A protein surface made of strands and loops, with oily, polar and charged side chains mingled together, poses an awkward chemical problem: a binder has to push water aside while making up for the hydrogen bonds that water supplied. The surface here belongs to a putative single-stranded DNA-binding protein from a viral metagenome, and the binder is a helical miniprotein of 75 residues. None of these binders has been made or tested, so every structure and binding effect is a prediction.

Target sequence: MNYNLAVLGGNLTRDPELRYTSNGQAVVDMSLAVNRRYSLDGEKKSEVSFFNIVAWGKQAEACANYLAKGSSVLVEGRLQQDTWEKDGQKRSAVKVIANRVEFLGGKKDKDEYYEDKERQQERKEEPVKDEEDESIPF

Starting binder: GREELLAEFQASYDKVEKAVKEKPDDKKLVMDAAAETASMKEDLQEDGYFTPEMQKIFLDWVSLMYNYMQWLKNQ

Backbone model:
Amino acid sequence: MNYNLAVLGGNLTRDPELRYTSNGQAVVDMSLAVNRRYSLDGEKKSEVSFFNIVAWGKQAEACANYLAKGSSVLVEGRLQQDTWEKDGQKRSAVKVIANRVEFLGGKKDKDEYYEDKERQQERKEEPVKDEEDESIPF
Amino acid sequence: GREELLAEFQASYDKVEKAVKEKPDDKKLVMDAAAETASMKEDLQEDGYFTPEMQKIFLDWVSLMYNYMQWLKNQ
């Protein structure tokens, strides 16, 4: 019997890197910044960790289409340890294979919003001021 | 007010940038500084004080940290 579950919430450190295998299956590589906050003897402490995330198939394409650097996500998946040899030395890394990726704020760059809005408004000009709160970090 | 909070957030990022540039091999120093910025961002969000200007700083922070982690992998 074995159990292997990881649940991580945080922010992407780069735009997702979508690629396709030789069989045409989509795969995306992402990097996630995860903050941990705690108290020690009444003093607030924090740590940040960075995890490599891999997603497959339709979910990989969705991540690439809707997520960007800074996006907030929740990832549920499993840990996978990879091992290899470089310069005669054994190396290992751990990544998360996502079963689910939830888009917690789903926004791309604010500059993209303004540019897209202007193009979409060419048929009819409507003054739109700050309808969307762009101050949120995701 | 808001100008002080923005300056404090900027200063937290500048500390990370300095640590990466001057002492990249001191992973604890870099990661401790990075965590301060991340914690400050969460506090500002919870309190409703996180602004678009702060988001630009945060995007610089995530880029810096991505590049640092790639550099560490190649050591």

Each mutant is built on the best design so far, called the template, and compared with it. Changes are always in the binder, and the target's residues are identified as such. The starting design has no reliably predicted position on the target.

With asparagine in place of Phe58, in helix 3, the mutant scores below the template. Neither version docks convincingly, so contacts cannot explain the cost of trading an aromatic ring for a small amide.

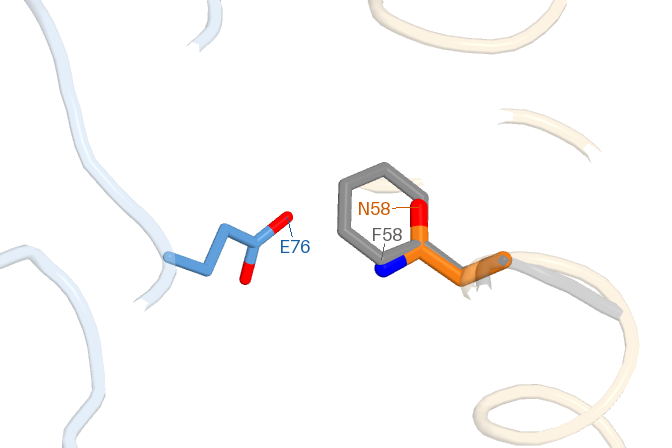
Asparagine (orange) in place of Phe58 (gray), with target Glu76 (blue) and the old binder laid onto the new pose. In every panel, a dashed line is a polar contact in that particular model; the description keeps to bonds found in a majority of the models.

Leucine in place of Lys41, in helix 2, underperforms in silico. The change removes a positive charge, but the binder still finds no definite seat, leaving no interface to interpret.

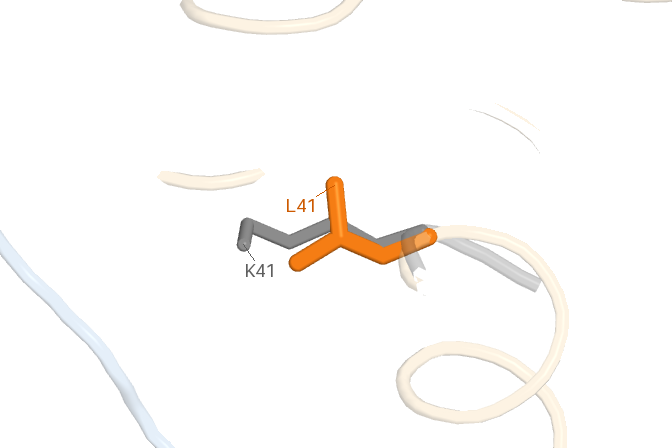
Leucine in place of Lys41, with the old binder laid onto the new pose and no target residue nearby.

Phenylalanine in place of Ala38, in helix 2, scores far above the template and is carried forward. The binder now docks clearly, with the ring against target Ala33, Val34, Asn35 and Val48. A broad, flat side chain can cover strand surface that a methyl group cannot reach, and probably anchors the helix there.

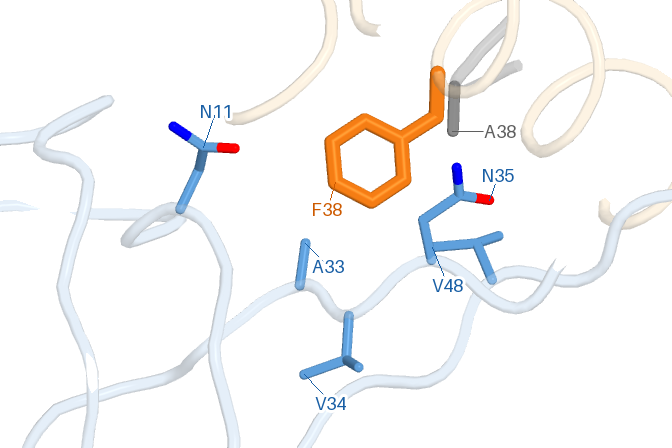
Phenylalanine in place of Ala38, with target Ala33, Val34, Asn35 and Val48.

The mutant with valine in place of Leu72, late in helix 3, outperforms the template in silico and replaces it. Neither side chain touches the target consistently, so the contacts leave this gain unexplained.

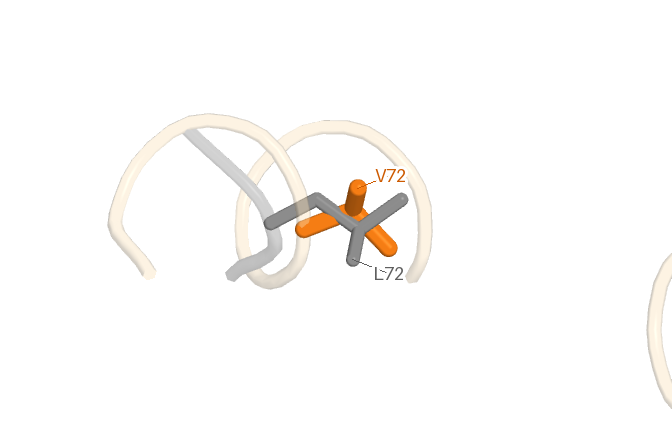
Valine in place of Leu72, with no target residue nearby.

Leucine in place of Phe38 scores below the template. It still meets target Asn35 and Val48 but no longer reaches Ala33 or Val34 on that surface. The binder shifts, losing the backbone hydrogen bond from Ala35 to target Ser46 and the packing of Trp61 on target Val48. Ser39 gains contacts with target Asn35, Arg37 and Ser46, apparently too little to make up for the ring.

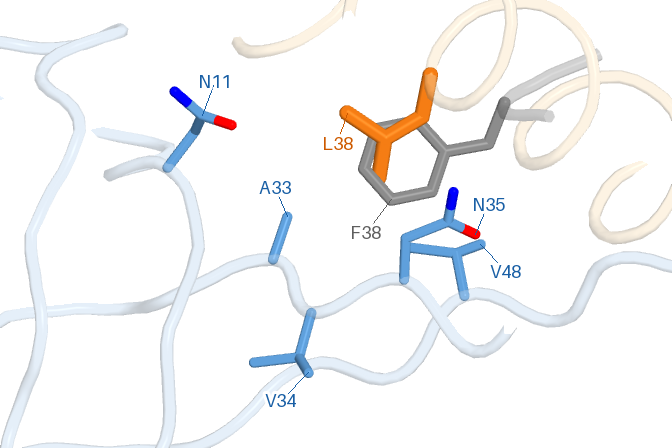
Leucine in place of Phe38, with target Ala33, Val34, Asn35 and Val48.

Glutamate in place of Arg2, in helix 1, underperforms by a wide margin in silico. The binder moves, although neither residue has a lasting target contact. Reversing the charge might disturb the helix or repel the target's acidic tail, but that is conjecture.

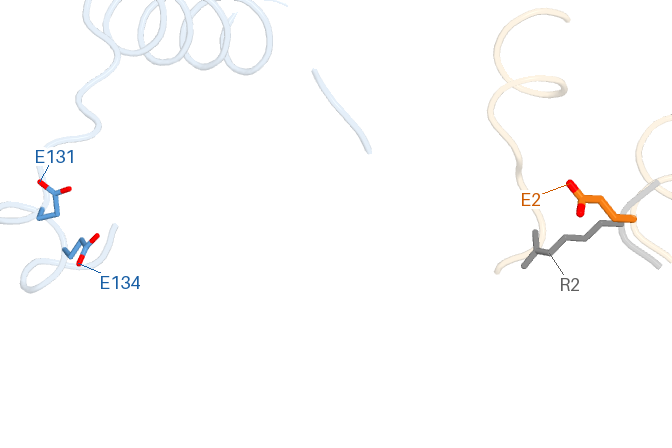
Glutamate in place of Arg2, with target Glu131 and Glu134.

With valine in place of Ser39, in helix 2, the design scores far below the template. Serine's backbone hydrogen bond to target Arg37 gives way to packing against target Arg37 and Ser46. The binder slips, and Ala35 loses its bond to target Ser46, suggesting that a branched, nonpolar group fits this polar spot poorly.

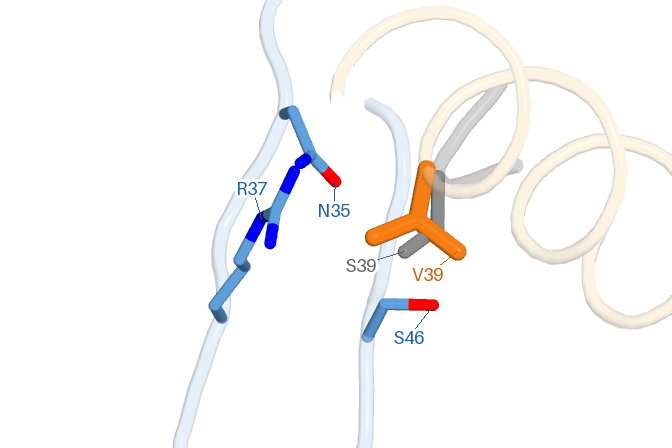
Valine in place of Ser39, with target Asn35, Arg37 and Ser46.

Threonine in place of Lys41 greatly underperforms in silico. In the template, lysine hydrogen-bonds to target Asn11, whereas the mutant has no dependable placement. Threonine can form hydrogen bonds too, but is probably too short to supply this one.

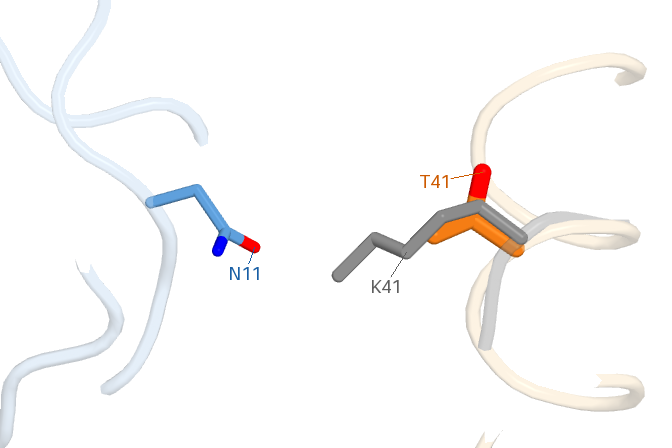
Threonine in place of Lys41, overlaid on the template's pose, with target Asn11.

Glycine in place of Ala35, in helix 2, scores far below the template. The backbone bond to target Ser46 survives, but packing against target Ser46, Glu47 and Val48 disappears. As the binder resettles, Trp61 leaves target Phe50, while Ser39 picks up target Asn35, Arg37 and Ser46. The lost methyl seems to matter, and glycine may also loosen the helix.

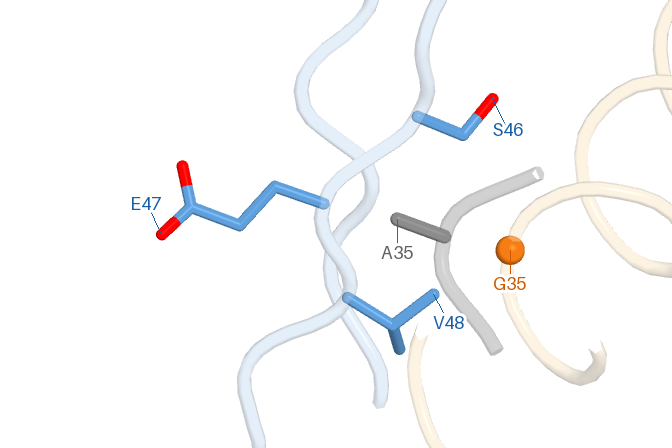
Glycine in place of Ala35, with target Ser46, Glu47 and Val48.

The mutant carrying tyrosine in place of Asp43, in helix 2, underperforms heavily in silico. Aspartate forms a salt bridge with target Arg37, which a neutral ring cannot reproduce. Docking becomes uncertain, plausibly through the missing charge, the added bulk or both.

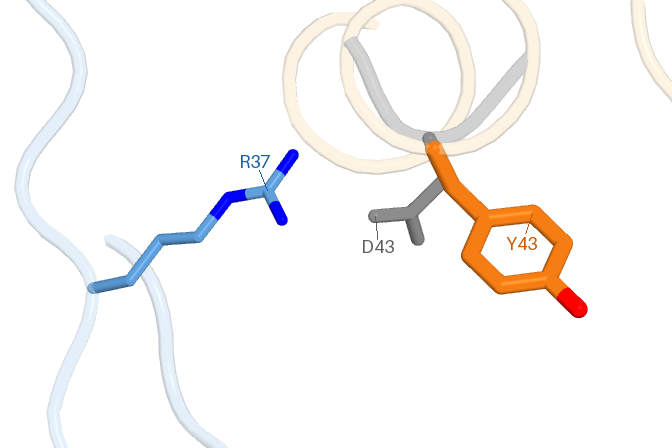
Tyrosine in place of Asp43, overlaid on the template's pose, with target Arg37.

Tyrosine in place of Ser39 scores far below the template. Where serine's backbone bonded to target Arg37, no clear binding arrangement remains. Taken with the valine result, this suggests that the helix passes too close to the target here for a larger side chain.

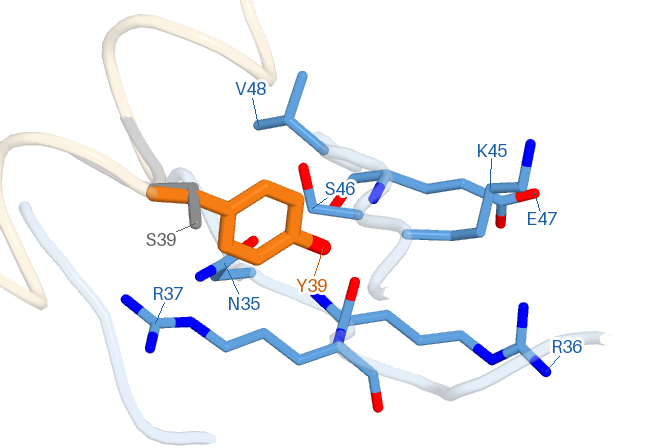
Tyrosine in place of Ser39, overlaid on the template's pose, with target Asn35, Arg37 and Ser46 among its neighbors.

With glutamate in place of Phe38, the mutant underperforms severely in silico. The ring's packing across the target strands is gone, and so is reliable docking. Burying a carboxylate beside target Ala33 and Val48 would likely strip away its water with little in return.

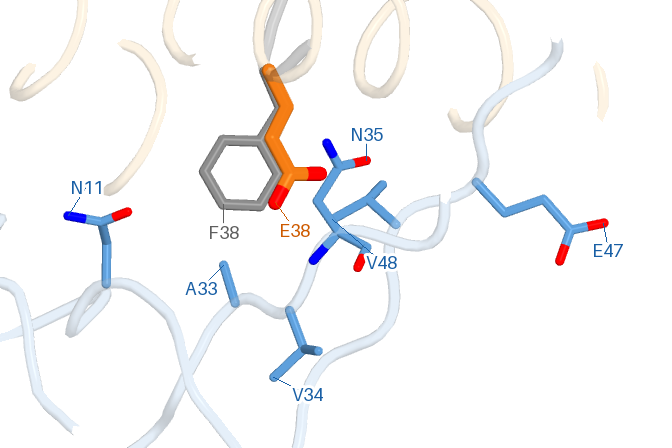
Glutamate in place of Phe38, overlaid on the template's pose, with target Ala33, Val34, Asn35 and Val48.

Glutamine in place of Leu59, in helix 3, scores far below the template. Leucine rests against target Lys69. Glutamine keeps that contact, hydrogen-bonds to the same residue's backbone and also touches target Tyr113. The contacts do not account for the drop, a reminder that extra interactions need not mean better predicted binding.

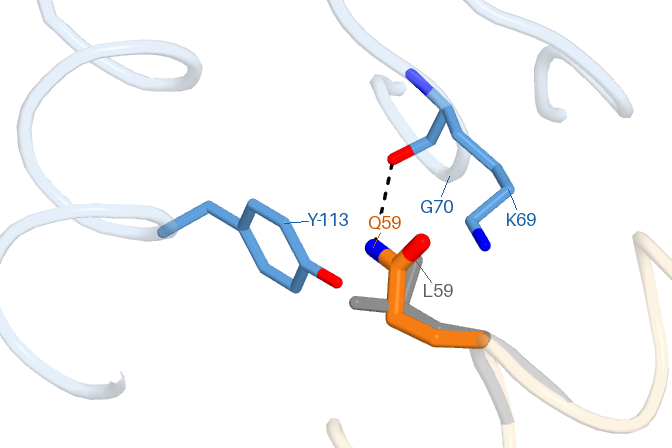
Glutamine in place of Leu59, with target Lys69, Gly70 and Tyr113 and the old binder laid onto the new pose.

Aspartate in place of Ser63, in helix 3, outperforms the template in silico and is kept. A hydrogen bond to target Lys69 becomes a salt bridge with added packing, and the binder adjusts its position. Pairing the lysine with a full negative charge is the likely benefit.

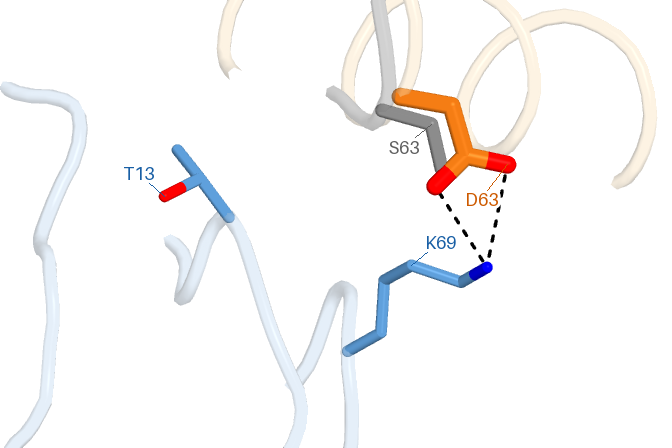
Aspartate in place of Ser63, with target Thr13 and Lys69.

Leucine in place of Val62, also in helix 3, scores above the template and joins the retained changes. Both residues lie against target Thr13 and Lys69. Elsewhere, Glu46 gains a salt bridge with target Arg37, while Ser39 loses a hydrogen bond to that arginine and Phe38 loses contact with target Asn11. Leucine's longer reach, its greater preference for helices or the new charge pair could each contribute.

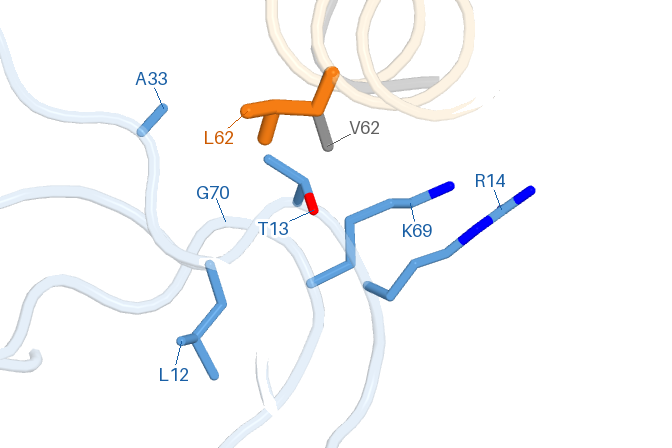
Leucine in place of Val62, with target Thr13, Arg14 and Lys69 among its neighbors.

With glutamate in place of Asp60, in helix 3, the mutant scores about level with the template, which stays as it is. The charge is conserved, and neither side chain steadily engages the target.

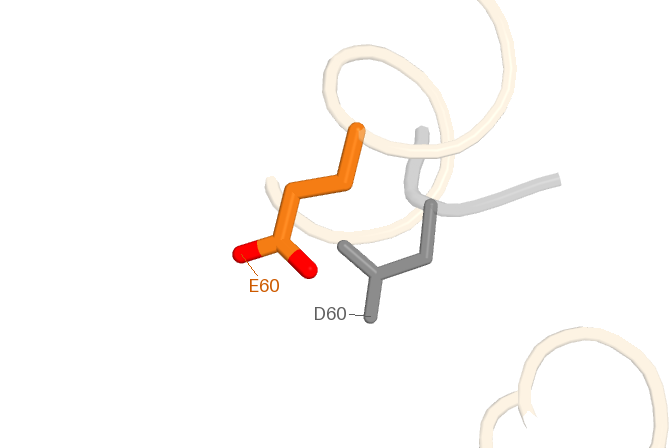
Glutamate in place of Asp60, with no target residue nearby.

Threonine in place of Phe38 underperforms sharply in silico. It touches and hydrogen-bonds to target Asn35 but gives up target Ala33, Val34 and Val48. Lys41 also loses its bond to target Asn11, although Glu42 gains packing and a salt bridge with target Arg37. New polar contacts again seem a poor exchange for the ring's coverage.

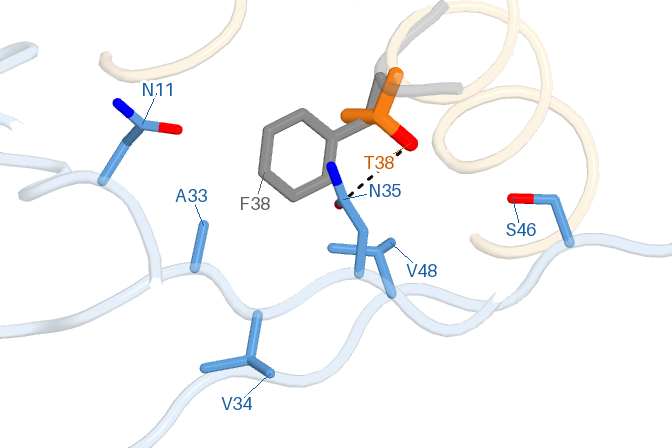
Threonine in place of Phe38, with target Asn11, Ala33, Val34, Asn35 and Val48.

The best design overall combines Phe38, Leu62, Asp63 and Val72. It scores far above the starting binder and has a confidently predicted interface.

Final binder: GREELLAEFQASYDKVEKAVKEKPDDKKLVMDAAAETFSMKEDLQEDGYFTPEMQKIFLDWLDLMYNYMQWVKNQ

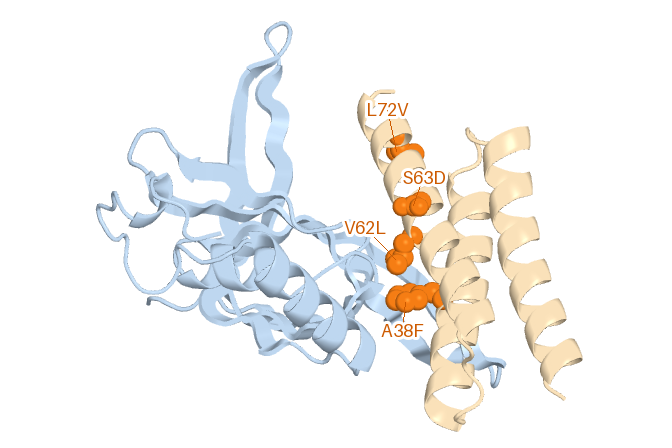
The final complex, with the target pale blue, the binder pale orange and side chains that differ from the start as orange spheres.

The predictions favor a binder that presents helices 2 and 3 to the target, with an aromatic anchor at position 38 covering target Ala33, Val34, Asn35 and Val48. Phenylalanine does better there than alanine, leucine, threonine or glutamate. Beside it, small residues are preferred: alanine at 35 for close packing and serine at 39, both making backbone hydrogen bonds. Met31, Trp61, Met65 and Met69 gather around target Phe50, and Tyr66 lies on target Thr13, Arg14 and Ser31, though no mutant probes these positions. Phe58 meets target Asn11, and leucines at 59 and 62 are favored against target Lys69.

Around this nonpolar center, the predictions favor acids facing the target's basic residues: Asp43 and Glu46 at target Arg37, and Asp63 at target Lys69 and, in the final model, target Arg14. Position 41 appears to need a long hydrogen-bond donor to reach target Asn11. Valine is preferred to leucine at 72, for reasons the contacts do not reveal. The changes to avoid are removing the ring at 38, adding bulk at 39, and placing glycine at 35, threonine or leucine at 41, tyrosine at 43, a polar amide at 58 or 59, or glutamate at 2.